Engineer: The target is Tensin 3, tandem duplicate 1, from Cyprinus carpio.

Target sequence: MAEESEFDLDYITERIIGISFHQSCTEQTYQHNLHSITQMLQSKHADRYMVINLTERSDDLSRMNHRVVDLGWPERHAPSLHLLCSVCKNMDRWLRAYSENVLLLHCKGCKDRVGVVISSYIQLANVSTSDEHALDLYSMKKFCRDKMVNLMTPSQKR

Starting binder sequence: MSEIEKEIEEAIEEADEESQEFFRNRLKKILKSGLSDDVKEELKAKLLSFVRFYLHVAKIYTNQ

Folding the sequences together gives this model.
């Protein structure tokens, strides 16, 4: 069935969306669903969204969206601390720039990177002396608990 | 040096050199701040938690 090779889409907060395309997703299915998601984003958020790509550069992603940040996060590599801090700084800057700004975290073929980024953002908010959005922090922690509880431990590699 | 600062330094030593510099700069910023001792201790505890979190993330990818 086509649904088994689709994607997971979650509103982690009202303004942070995570999209993970499954590794088994064909390029045609990816292109079709990406187009549909892009139309939904434009309909709901106009041009007030930014895409952060957590995986390999995608020509389709860049063609369909005018505001895409590619991190250069290599396949199967741990993110450097610099990369994590950079993405979290970009997220914070964009979300603070305007209250209606929305962020899309895009992951293709890698199920754990959205959780790593959100967990890193939570951790960086915890070491900050300035206040963050308390409701957004709660929603992000809930996402990590519900979807990614084992990301924080190495024990679930079976 | 306090016990938590020792724990932070021990954890930091397990990271790569670029991460070590980042974490030490964060600790230095906490120590040099004008914040109260209670707030500094809380921030040190949070920094230790962040160092350990990052080490865990790095280990996930070491096993691939």

Analyst: All the structures and outcomes here are computed predictions, and none has been checked by experiment.

Engineer: What happens with Tyr61→Lys in the binder's third helix?

Analyst: Predicted binding is weaker. Tyr61 lies against the target loop of His77, Ala78 and Pro79, whereas the lysine design has no reliable pose. A flexible, charged chain is probably a poor substitute for a ring on that surface. The starting design remains the running best.

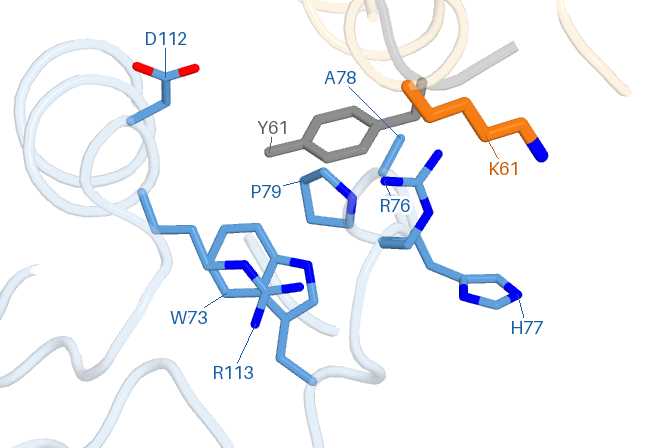
Tyr61→Lys near target His77, Ala78 and Pro79, with the old side chain gray, the new one orange and target residues blue. Throughout, dashed lines are the polar contacts of just the one model drawn; the text counts only contacts that most of the models share.

Engineer: And Phe22→Ile, in the second helix?

Analyst: That is predicted to be tolerated, with no clear gain, so it is not kept. Phenylalanine touches the target's Leu81 and Cys85, while isoleucine reaches only Leu81. A smaller hydrophobic group apparently suffices here.

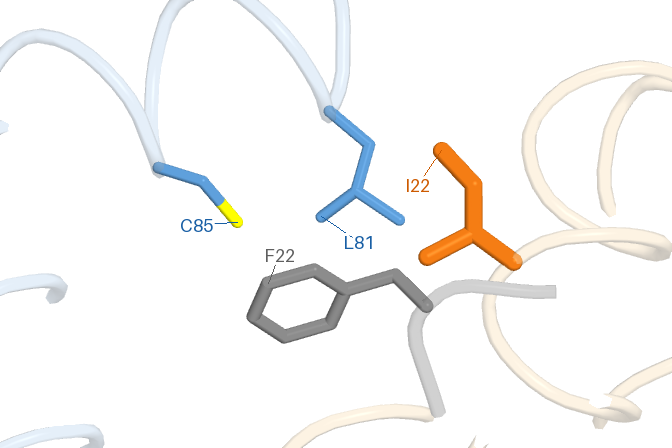
Phe22→Ile beside target Leu81 and Cys85.

Engineer: How does Phe50→Arg in the third helix fare?

Analyst: It is expected to hurt, and Phe50 stays. The ring nestles among Leu81, Gln123 and Leu124 of the target. With arginine the binder's placement becomes uncertain, plausibly because burying a charge between leucines is costly.

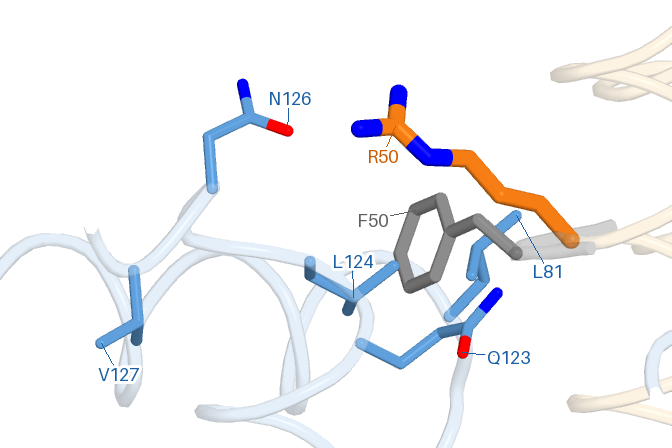
Phe50→Arg with target Leu81, Gln123 and Leu124.

Engineer: What about Val57→Phe, farther along that helix?

Analyst: The change is computed to be unfavorable and is dropped. Valine rests on the target's Pro79. The phenylalanine design cannot be positioned with confidence, so I can only infer that the ring is too bulky for the space.

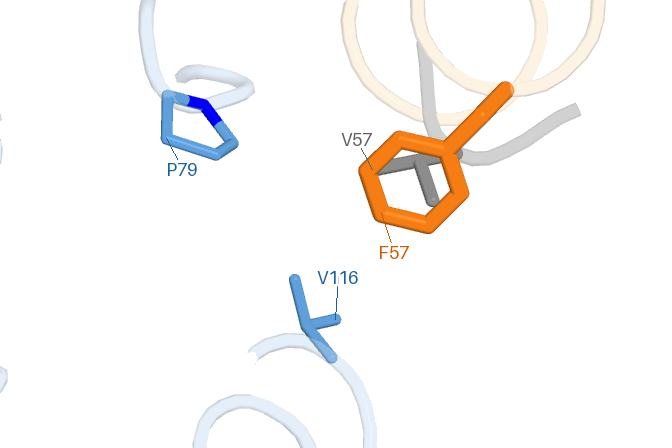
Val57→Phe near target Pro79 and Val116.

Engineer: Does Phe23→Trp in the second helix make a difference?

Analyst: Predicted binding is reduced, so the starting design stands. Phe23 sits against the target's Leu81, and no dependable arrangement emerges with tryptophan. Its larger ring system may not fit where phenylalanine does.

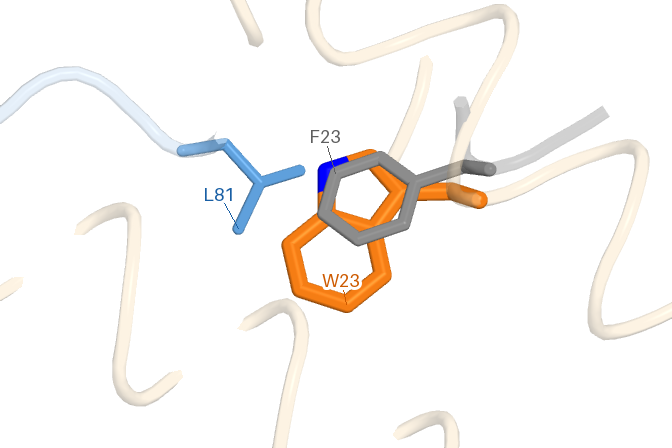
Phe23→Trp beside target Leu81.

Engineer: What does Arg26→Met do, a turn along the same helix?

Analyst: It makes predicted binding stronger, and this design becomes the running best. Arginine has no lasting contact with the target, but methionine meets its Val127, as the binder's Leu43 now does too. Replacing a charge with a flexible, nonpolar chain likely helps a hydrophobic cluster form around that valine.

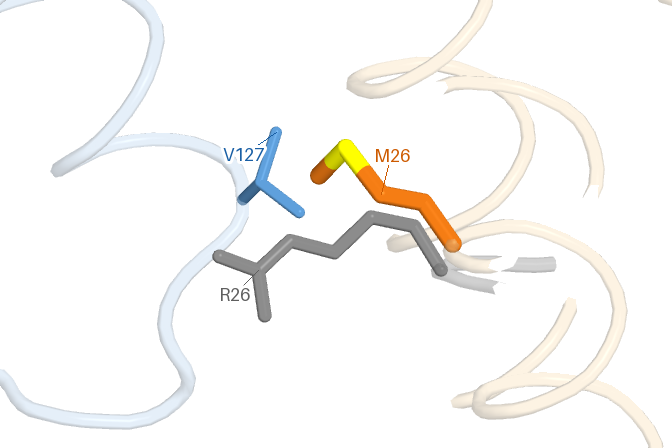
Arg26→Met next to target Val127.

Engineer: With Met26 in place, what about Ser19→Arg in the second helix?

Analyst: That is predicted to be severely damaging, and it is discarded. Serine only grazes the target's Leu81, yet arginine leaves the complex without a trustworthy pose. A light contact need not mean spare room, and this spot may be unable to take a long, charged chain.

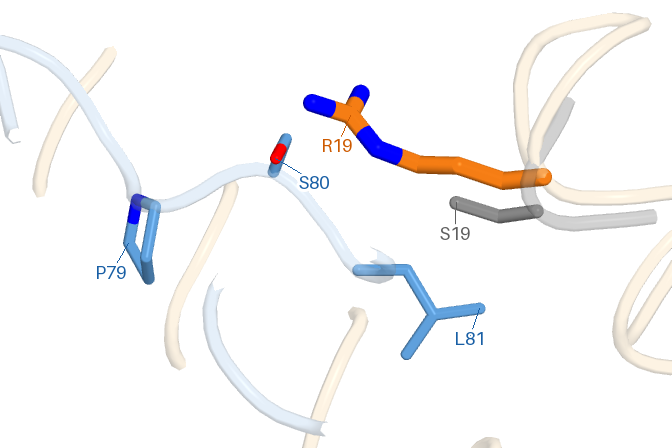
Ser19→Arg near target Pro79, Ser80 and Leu81.

Engineer: And Phe53→Arg in the third helix?

Analyst: Predicted binding is much weaker, so Phe53 is retained. Its ring covers the target's Ser119, Ser120 and Gln123 and reaches Met152, while the arginine design's placement is unresolved. Although much of this patch is polar, it seems to suit a broad, uncharged face.

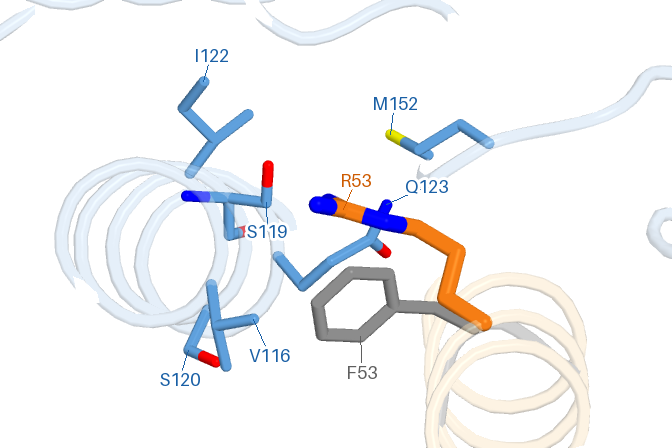
Phe53→Arg, with the variant laid onto the earlier design's pose, near target Ser119, Ser120, Gln123 and Met152.

Engineer: How about Ile60→Asp, toward the end of that helix?

Analyst: It is computed to be favorable and gives a new running best. Isoleucine just brushes the target's Leu151, and aspartate makes no persistent contact, so the contacts do not explain the gain. Possibly this fringe position is better off facing water.

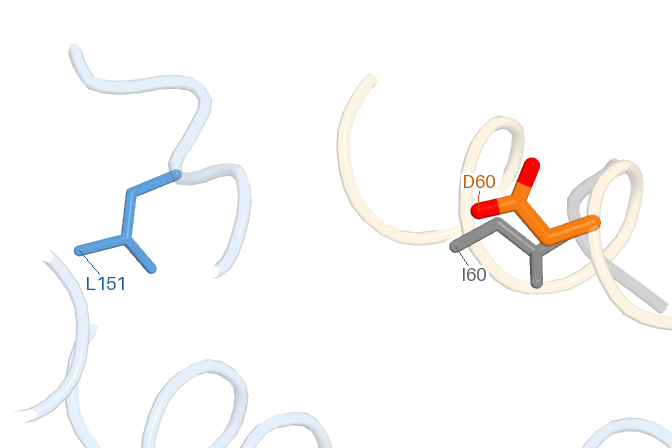
Ile60→Asp near target Leu151.

Engineer: Building on Met26 and Asp60, what comes of Phe23→Glu?

Analyst: It is expected to hurt badly and is not adopted. Glutamate still touches the target's Leu81, as phenylalanine does, and the binder's Tyr54 even picks up target Ser80. But a carboxylate against a leucine probably gives up water with little in return. Keeping a contact is not the same as keeping suitable chemistry.

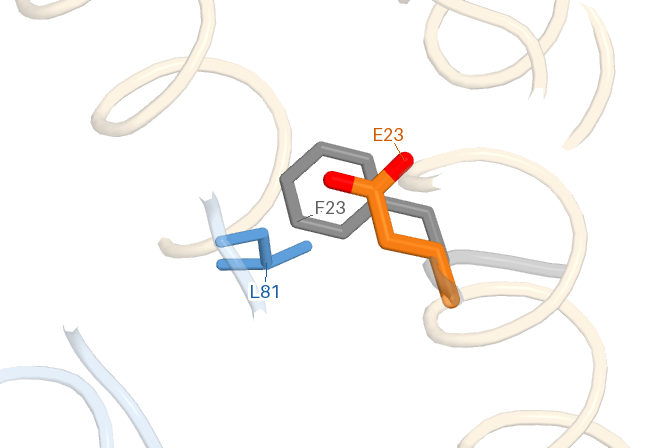
Phe23→Glu beside target Leu81.

Engineer: What is the effect of Ser19→Ala?

Analyst: Predicted binding is essentially unchanged, and serine stays. Either residue touches the target's Leu81. The binder's Tyr54 loses its hydrogen bond to the backbone of target Pro79 and its contact with Leu84, without an evident net cost. Set beside the arginine result, this suggests that being small matters more than having a hydroxyl.

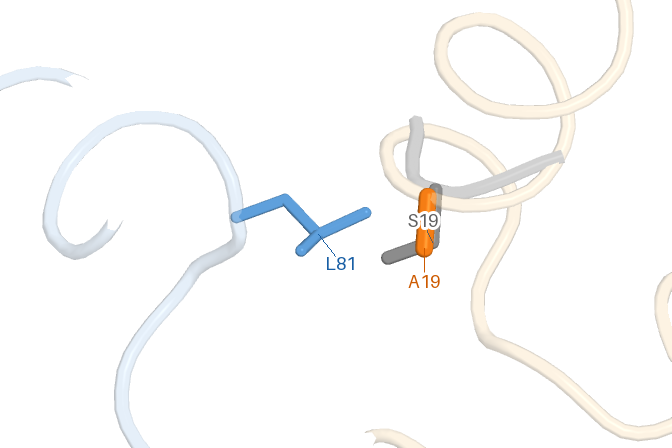
Ser19→Ala beside target Leu81.

Engineer: What about Leu43→Lys in the third helix?

Analyst: Predicted binding improves, making this the running best. Leucine leans on the target's Val127. Lysine preserves that contact and adds hydrogen bonds to the backbone of Asn126 and Ser128. The binder's Ser33 and Leu35 also settle against target Thr129, and its Phe50 reaches Val127. Lysine probably suits the site because its hydrocarbon stem can cover the valine while its amino group serves backbone carbonyls where the target helix ends.

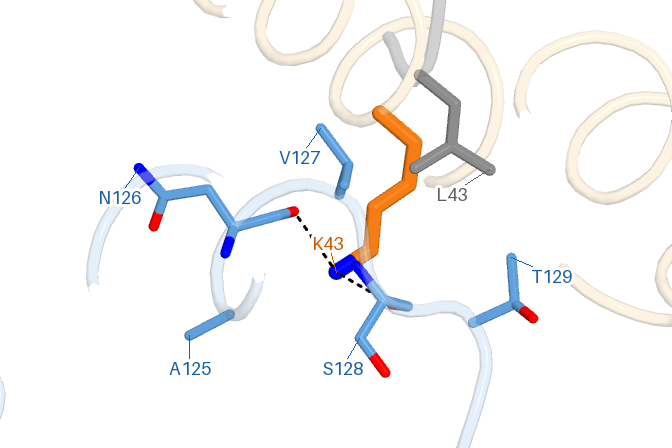
Leu43→Lys with target Asn126, Val127, Ser128 and Thr129.

Engineer: On that background, how do Phe22→Ile and His56→Gln fare together?

Analyst: The pair is predicted to be advantageous, and both join the running best. Binder position 22 keeps target Leu81 and trades Cys85 for His82. In the third helix, His56 touches target Leu151, whereas glutamine has no stable partner. Elsewhere the binder's Ser19 gains contact with Leu81, while its Met26 leaves target Val127 and its Tyr61 leaves target Arg76.

Engineer: Which change is responsible?

Analyst: That cannot be settled. Phe22→Ile alone is neutral in the starting design, but the background now differs, and His56→Gln has no separate comparison.

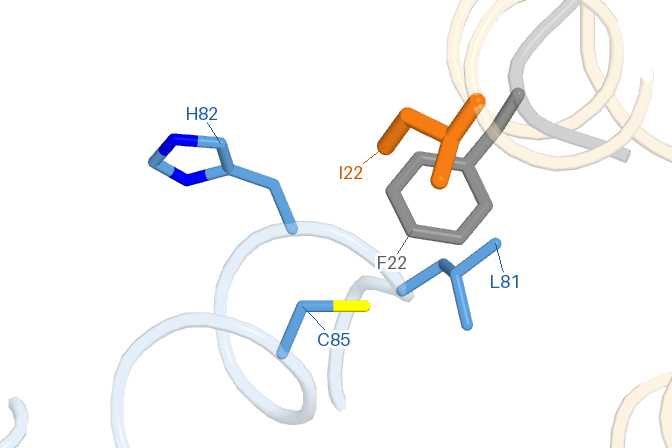
Phe22→Ile near target Leu81, His82 and Cys85.

Engineer: From there, what does Tyr61→Leu do?

Analyst: It is predicted to be tolerated but no better, so tyrosine is kept. Leucine holds on to the target's Ala78 and gives up His77 and Pro79. Since lysine is unfavorable here in the starting design, some nonpolar bulk may matter more than the ring itself.

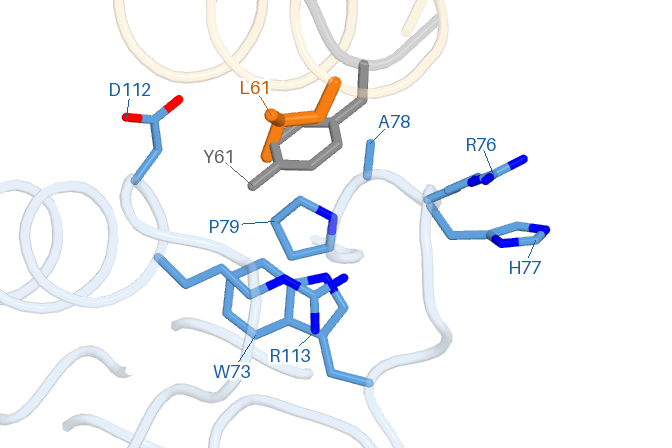
Tyr61→Leu near target His77, Ala78 and Pro79.

Engineer: And Phe23→Tyr?

Analyst: Predicted binding is weaker, leaving the running best as it is. Tyrosine still meets the target's Leu81, but contacts shift around it. The binder's Met26 gains target Leu124, and its Phe50 gains Ser120 and a backbone hydrogen bond to Gln123, while its Val57 and Tyr61 both lose target Pro79. Taken with tryptophan and glutamate, this suggests a snug, nonpolar site that resists extra bulk or polarity.

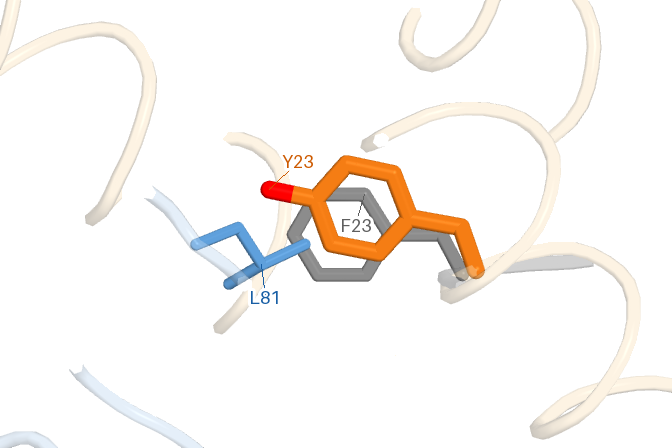
Phe23→Tyr beside target Leu81.

Engineer: How does Ile30→Trp in the second helix turn out?

Analyst: It is computed to be unfavorable, and isoleucine remains. Ile30 skims the target's Val127 and Thr129. Tryptophan presses on Val127 and hydrogen-bonds to its backbone, and the binder's Phe50 gains a backbone hydrogen bond to target Gln123. However, binder Ser33 comes away from Thr129, and binder Leu47 from Val127. The large ring may make its own contacts at its neighbors' expense.

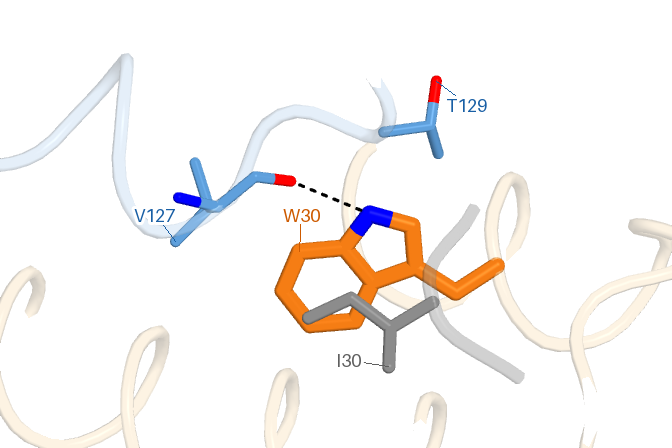
Ile30→Trp near target Val127 and Thr129.

Engineer: What happens with Phe53→Ile?

Analyst: Predicted binding is reduced, so the change is set aside. Phenylalanine spans the target's Ser119, Ser120 and Gln123, while isoleucine retains only Gln123. Being hydrophobic appears insufficient. As with arginine, what is missing is probably the ring's flat, nonpolar coverage of the target helix.

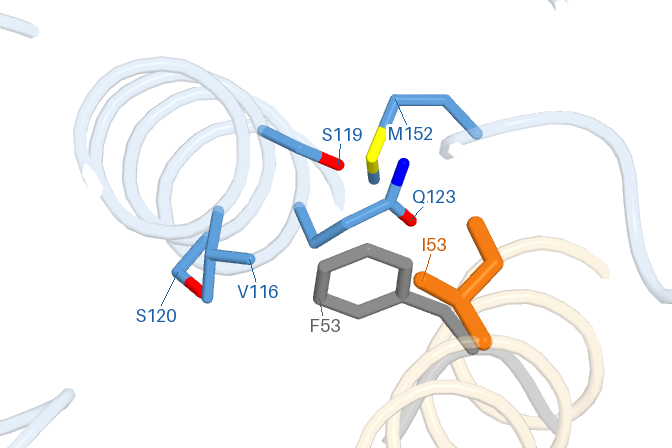
Phe53→Ile with target Ser119, Ser120 and Gln123.

Engineer: And Lys46→Gln in the third helix?

Analyst: Predicted binding stays about level, and lysine is retained. Both residues lie against the target's Asn126, and glutamine adds a hydrogen bond to it. Such a bond may merely replace bonds to water, and the positive charge seems dispensable.

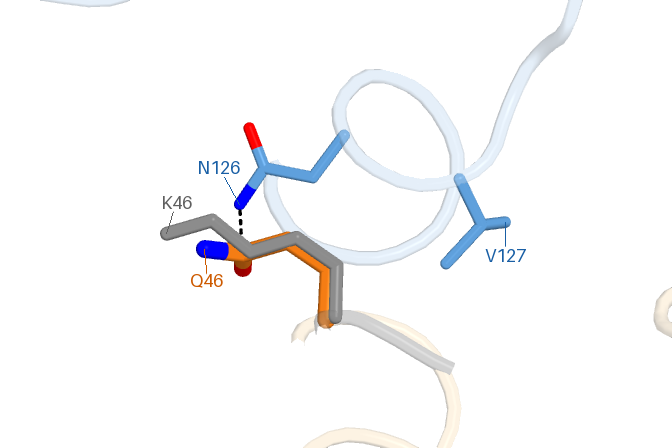
Lys46→Gln near target Asn126 and Val127.

Engineer: What does Ser19→Ala do in the present running best?

Analyst: It is again predicted to be tolerated without benefit, so it is not carried forward. Alanine keeps serine's contact with the target's Leu81. The binder's Tyr54 loses its hydrogen bonds to the backbone of target Pro79 and Leu81, along with its contact with Ser80. The contacts do not reveal why those losses cost so little.

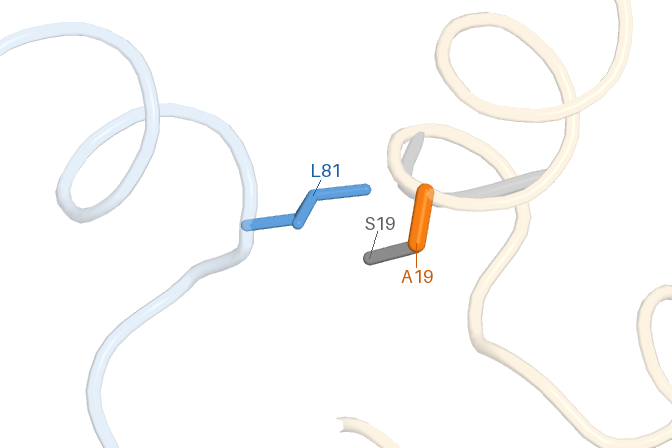
Ser19→Ala next to target Leu81.

Engineer: Which design is best overall?

Analyst: The one combining Phe22→Ile, Arg26→Met, Leu43→Lys, His56→Gln and Ile60→Asp. Its predicted binding is far stronger than the starting design's, and its interface is modelled with confidence.

Its sequence is: MSEIEKEIEEAIEEADEESQEIFRNMLKKILKSGLSDDVKEEKKAKLLSFVRFYLQVAKDYTNQ

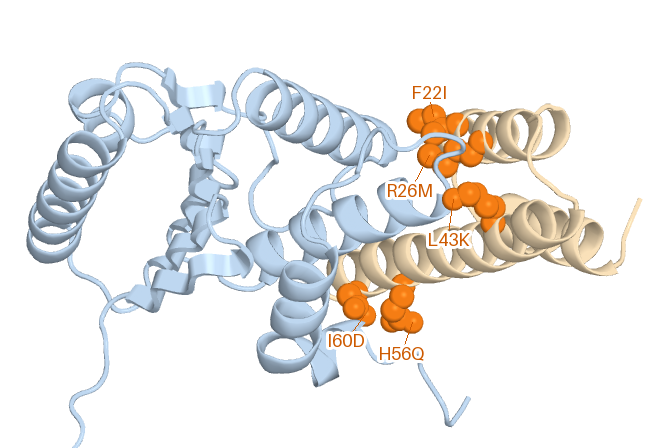
The whole final complex, with the target pale blue, the binder pale orange and the side chains that differ from the start as orange spheres.

Engineer: So what does this target want from a binder?

Analyst: The predictions favor a hydrophobic center around the target's Leu81, supplied by binder Ile22, Phe23 and Phe50, with a small residue such as serine or alanine at 19. Phenylalanine is preferred over every alternative tried at 23, 50 and 53, the last of these covering target Ser119, Ser120 and Gln123.

Along the target loop from His77 to Pro79, they favor a compact binder valine at 57 and tyrosine or leucine at 61. The binder's Tyr54 hydrogen-bonds to the target backbone at Pro79 and Leu81, though no substitution probes its importance.

Around target Asn126 to Thr129, the preference is for binder Lys43, which combines packing with backbone hydrogen bonds, supported by Ser33, Leu35 and Leu47. Position 46 takes lysine or glutamine. Methionine is favored over arginine at 26, although its contact with target Val127 does not persist. Binder positions 56 and 60 can be polar and need no steady hold on target Leu151.

The predictions argue against the charged residues tried at binder positions 19, 23, 50, 53 and 61, against larger side chains at 23, 30 and 57, and against shrinking the ring at 53 to isoleucine.